Biochemist: The target is a DUF600 family protein from Massilia: MSKKDEVVREMAGVLLEFMALTKLDWDATYFRFASPGGGTTSSEWLYRKNRELDYFQGIAQLEMTYQTTLEKLAENLSAEIVSEGRERPVVIVATVDSEKNYNLKFDYKNPSALEIRPLSLGMANSYFGDEIVIDKNIEGFQEHLKGLAS

The starting nanobody, numbered sequentially rather than by an antibody scheme: AVQLQASGGGFVQPGGSLRLSCAASGFKDPRLSMGWFRQAPGKEREFVSYIRAAIDWTYYEDSVKGRFTISRDNSKNTVYLQMNSLRAEDTATYYCAAGTGPGKLSSEEAVDYWGQGTQVTVSS

Structural biologist: Each variant's structure and change in binding are computed predictions, not measurements.

Biochemist: How do you rate p.Tyr50Leu + p.Trp57Arg in the binder: helpful, harmful or neutral?

Structural biologist: Very harmful, by prediction. In CDR2, Tyr50 only grazes target Glu10, but Trp57 lies against target Arg9, Ala12, Gly13, Leu16 and Leu145. The variant has no reliable pose. Arginine probably suits that largely nonpolar patch poorly, though Leu50 may contribute.

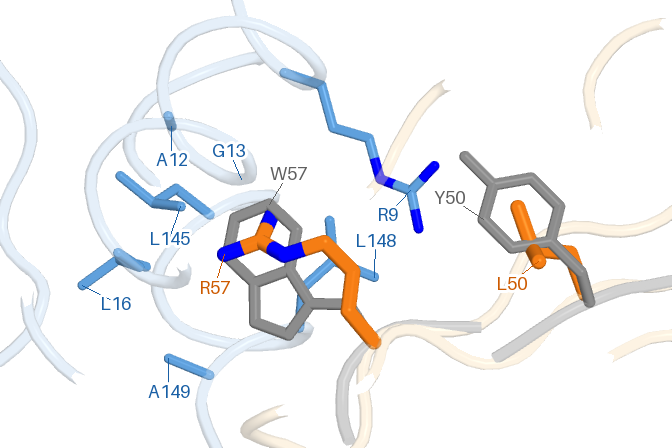
Here p.Tyr50Leu + p.Trp57Arg is overlaid on the baseline pose, old side chains gray, new ones orange, and target residues, including Arg9 and Leu16, blue. In every panel, a dashed line is a polar contact in that particular model; the description keeps to bonds found in a majority of the models.

Biochemist: Does p.Ser107Pro improve binding?

Structural biologist: No, predicted binding stays about the same. Neither residue at this CDR3 position touches the target steadily. The pose shifts, trading contacts: binder Gly103 gains a backbone hydrogen bond to target Glu10, for instance, while binder Thr58 loses its bond to target Arg9.

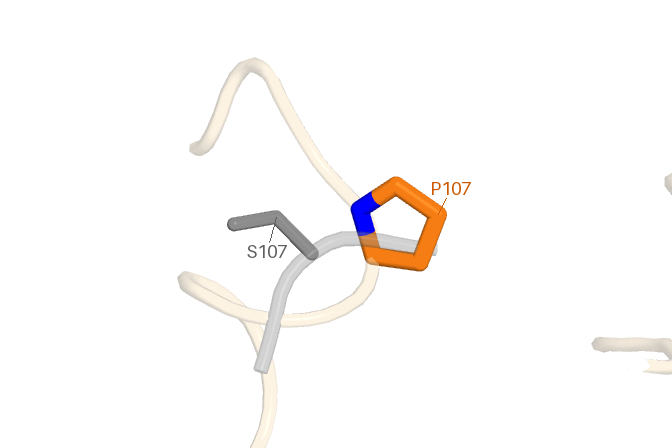
The p.Ser107Pro site, with the old binder laid onto the new pose.

Biochemist: What do you predict for engagement with p.Lys104Tyr?

Structural biologist: Probably no change. This CDR3 lysine rests against target Glu10. Tyrosine keeps that contact, reaches target Thr69 and Leu73, and hydrogen bonds to Asn76. The extra contacts bring no evident benefit, so lysine stays.

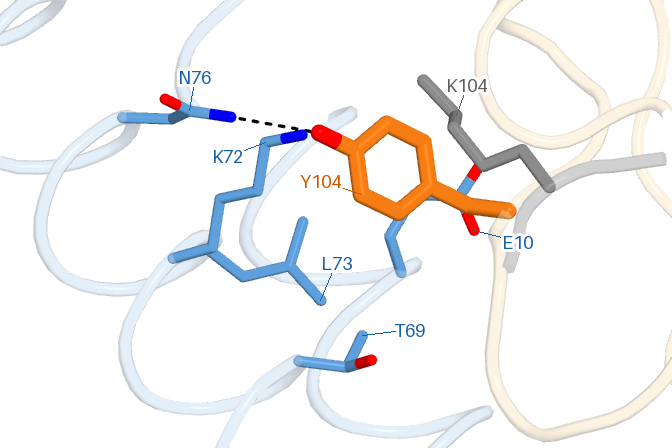
The p.Lys104Tyr change beside target Glu10, Thr69, Leu73 and Asn76.

Biochemist: Does p.Arg52Lys + p.Pro102Trp help, hurt or do neither?

Structural biologist: It is predicted to hurt badly. Arg52 in CDR2 forms salt bridges with target Glu10 and Glu17, while Pro102 in CDR3 nestles against target Thr65, Tyr66 and Thr69. No convincing pose remains. Lysine may not span the glutamates as arginine's broad tip does, and tryptophan may be too bulky.

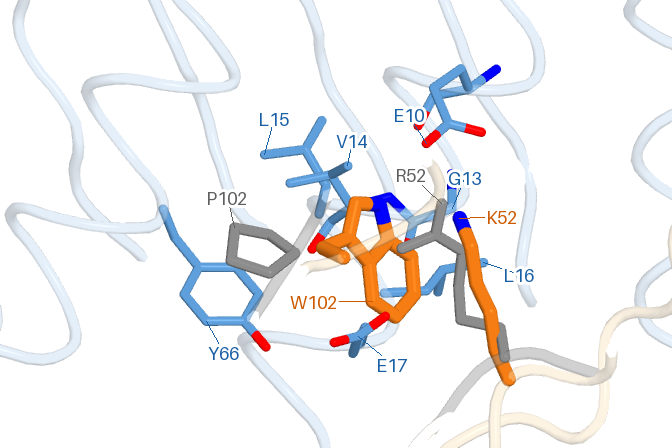
An overlay of p.Arg52Lys + p.Pro102Trp on the baseline pose, near target Glu10, Glu17 and Tyr66.

Biochemist: Does p.Ala54Tyr + p.Tyr59Gln make it bind better?

Structural biologist: No, it is expected to bind worse. In CDR2, position 54 touches target Leu21 either way. Tyr59 leans on target Arg9 and hydrogen bonds to Glu10, whereas glutamine merely brushes Arg9. That loss could explain the drop, though neither change is isolated.

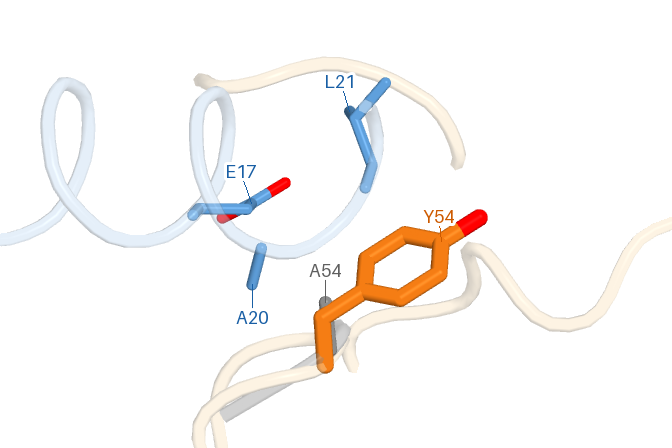
The p.Ala54Tyr change beside target Glu17, Ala20 and Leu21.

Biochemist: What should p.Pro102Tyr do to engagement?

Structural biologist: Probably weaken it. Proline's fit against target Thr65, Tyr66 and Thr69 gives way to an uncertain pose. I infer that this helical surface prefers a compact, rigid ring to a large aromatic.

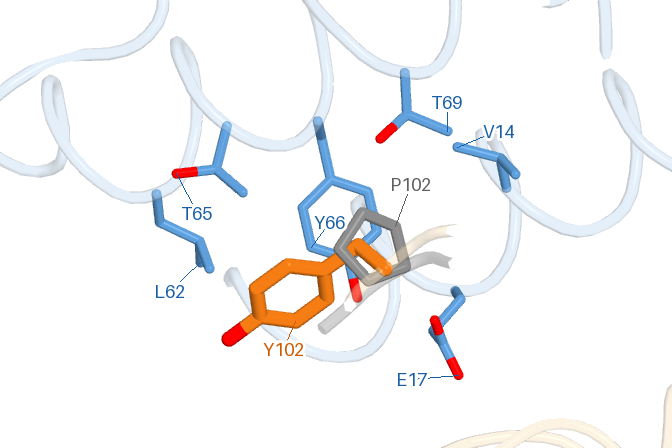
The p.Pro102Tyr change near target Thr65, Tyr66 and Thr69.

Biochemist: How do you rate p.Tyr50Phe?

Structural biologist: Neutral, by prediction. Removing the hydroxyl loses a glancing contact with target Glu10 that seems dispensable. Binder Arg31 also comes near the like-charged target Lys23. The starting design remains the baseline.

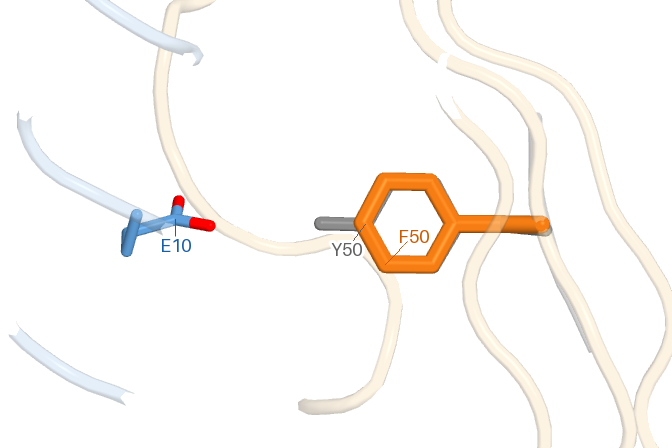
The p.Tyr50Phe change beside target Glu10.

Biochemist: Is binding better with p.Gly101Phe?

Structural biologist: No, predicted binding is worse. This CDR3 glycine skims target Glu17 and Tyr66, and with phenylalanine the binder cannot be placed confidently. The ring may crowd the interface or distort the loop.

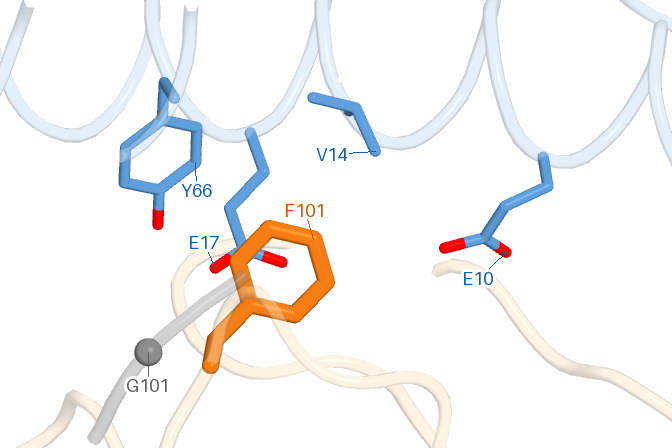
The p.Gly101Phe change near target Glu10, Val14, Glu17 and Tyr66.

Biochemist: What is your forecast for p.Arg52Asn + p.Ile55Leu?

Structural biologist: Probably much weaker engagement. In the baseline, Arg52 bridges the target glutamates and Ile55, also in CDR2, sits against target Leu16 and Glu17. The variant lacks a dependable pose. Short, neutral asparagine cannot form salt bridges, though leucine's different branching could matter too.

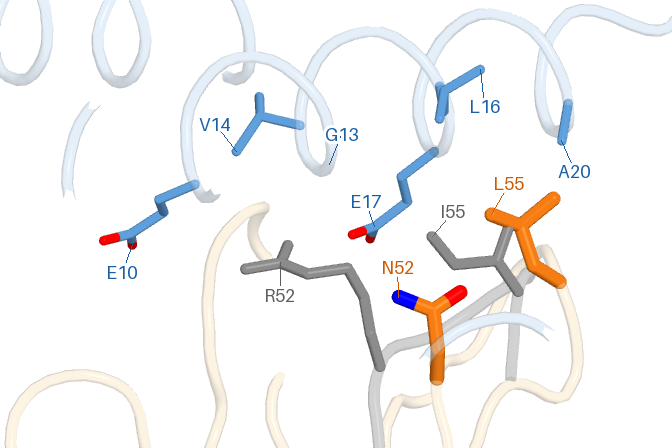
The p.Arg52Asn + p.Ile55Leu changes near target Glu10, Leu16 and Glu17.

Biochemist: Is p.Thr58Asn helpful, harmful or neutral?

Structural biologist: Helpful, by prediction, and it becomes the baseline. Both residues at this CDR2 position make a backbone hydrogen bond to target Arg9, so the contacts don't explain the gain.

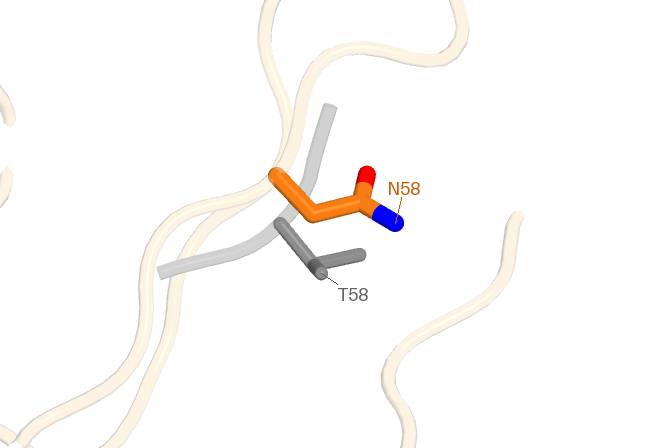
A close-up of p.Thr58Asn.

Biochemist: Does p.Ile55His + p.Pro102Leu strengthen binding?

Structural biologist: No, predicted binding falls sharply. Ile55's contacts with target Leu16 and Glu17, and Pro102's around target Tyr66, give way to an unreliable pose. Histidine may be too polar, or the loop may need proline's rigidity.

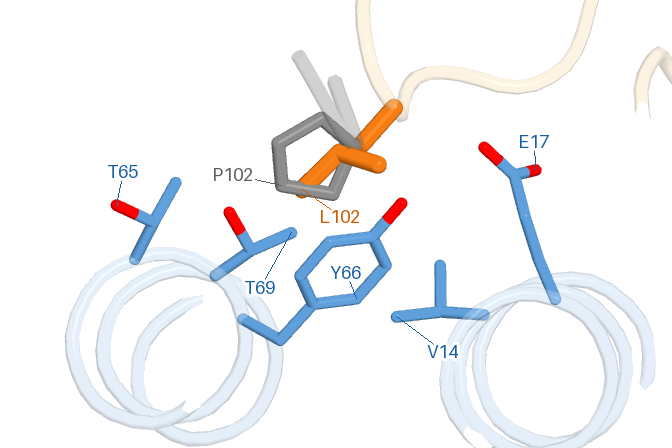
The p.Pro102Leu change near target Thr65, Tyr66 and Thr69.

Biochemist: What do you expect from p.Lys28Thr + p.Ile55Val?

Structural biologist: Probably stronger engagement, and both join the baseline. Position 28 in CDR1 has no steady target contact either way. Valine keeps isoleucine's contacts with target Leu16 and Glu17, while binder Trp57 picks up target Ala12. The smaller side chain might let CDR2 settle better, but either change could be responsible.

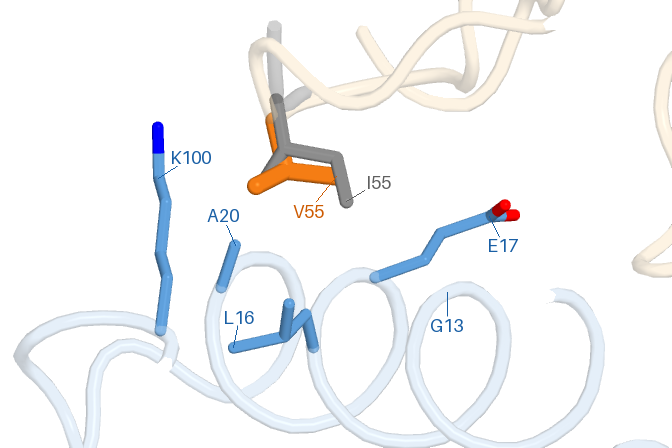
The p.Ile55Val change near target Leu16, Glu17 and Ala20.

Biochemist: How would you rate p.Arg52Lys + p.Asn58Ile?

Structural biologist: It is predicted to hurt greatly. Arg52 lies across target Gly13 and Val14 while bridging the glutamates, and Asn58 bonds to target Arg9. No trustworthy pose survives. Positive charge alone again seems insufficient at 52, although Ile58 may share the blame.

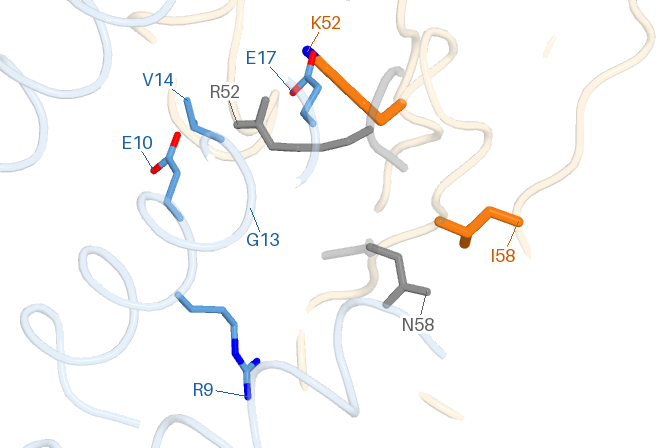
The p.Arg52Lys + p.Asn58Ile changes near target Arg9, Glu10 and Glu17.

Biochemist: Does p.Asn58Thr + p.Gly101Ser improve binding?

Structural biologist: Yes, predicted binding goes up, making this the baseline. The restored Thr58 keeps the backbone bond to target Arg9. Ser101 loses glycine's faint touch on target Glu17, and binder Trp57 loses target Ala12, so contacts don't explain it. Serine might steady the loop without phenylalanine's bulk, but its effect isn't isolated.

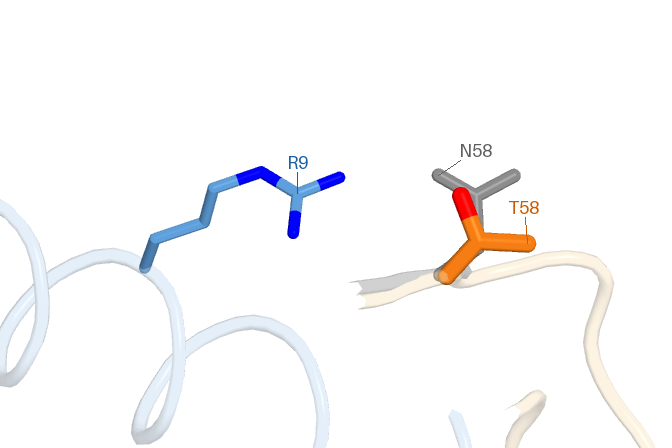
The p.Asn58Thr change beside target Arg9.

Biochemist: What should p.Ala53Arg + p.Pro102Lys do to engagement?

Structural biologist: Probably weaken it greatly. Position 53 in CDR2 still touches target Glu17, but binder Arg52 stops packing against that residue. Lys102 keeps target Thr65 and loses Tyr66 and Thr69. The new arginine may crowd its neighbor, while lysine seems a poor match for proline's shape.

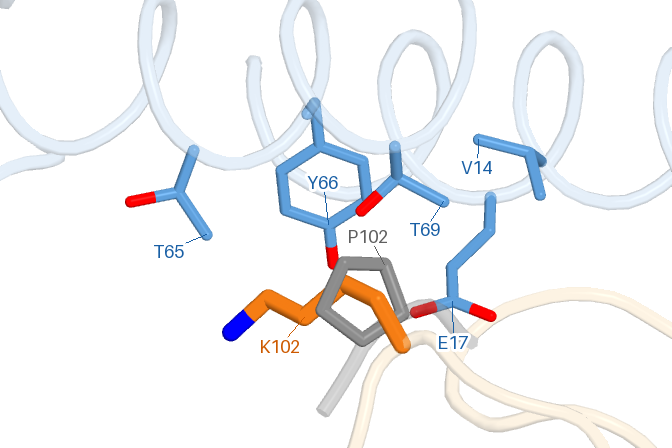
The p.Pro102Lys change near target Thr65, Tyr66 and Thr69.

Biochemist: Does p.Arg31Tyr help, hurt or do neither?

Structural biologist: It hurts predicted binding, so arginine stays. Both residues at this CDR1 position rest on target Leu21, and the contacts offer no clear reason.

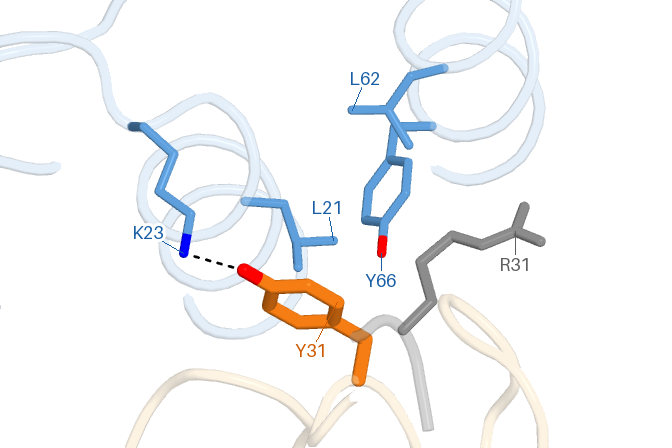
The p.Arg31Tyr change near target Leu21, Lys23, Leu62 and Tyr66.

Biochemist: Which design ranks best overall?

Structural biologist: The one carrying p.Lys28Thr + p.Ile55Val + p.Gly101Ser, with a confidently modelled interface and far better predicted binding than the start: AVQLQASGGGFVQPGGSLRLSCAASGFTDPRLSMGWFRQAPGKEREFVSYIRAAVDWTYYEDSVKGRFTISRDNSKNTVYLQMNSLRAEDTATYYCAAGTSPGKLSSEEAVDYWGQGTQVTVSS

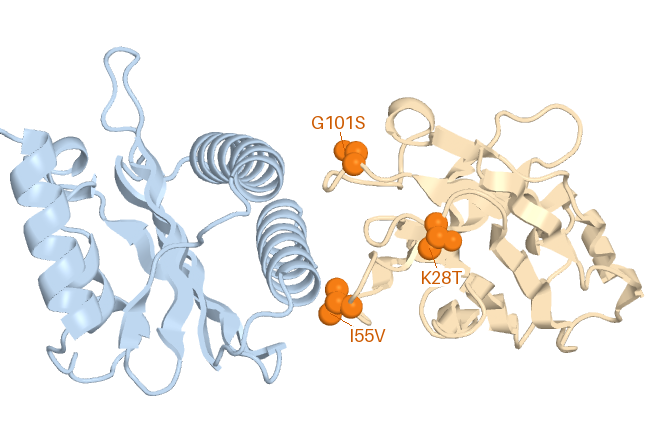
The final complex, target pale blue and binder pale orange, with side chains that differ from the start as orange spheres.

Biochemist: What does this target want from a binder?

Structural biologist: The predictions favor a CDR2 fitted to the target helix spanning Arg9 to Leu21. That means arginine at 52 to bridge target Glu10 and Glu17, and tryptophan at 57 to cover target Arg9, Gly13 and Leu16 and reach strand residues Lys100 and Tyr102. Around them, the binder does best with small side chains at 53 to 55, a backbone hydrogen bond from 58 and tyrosine at 59. Much of that evidence comes from paired changes.

In CDR3, the predictions favor a small residue at 101 and proline at 102 against target Thr65, Tyr66 and Thr69. They argue against replacing binder Arg52, Trp57 or Pro102, placing aromatics at 31 or 101, or assuming that added contacts always improve predicted binding.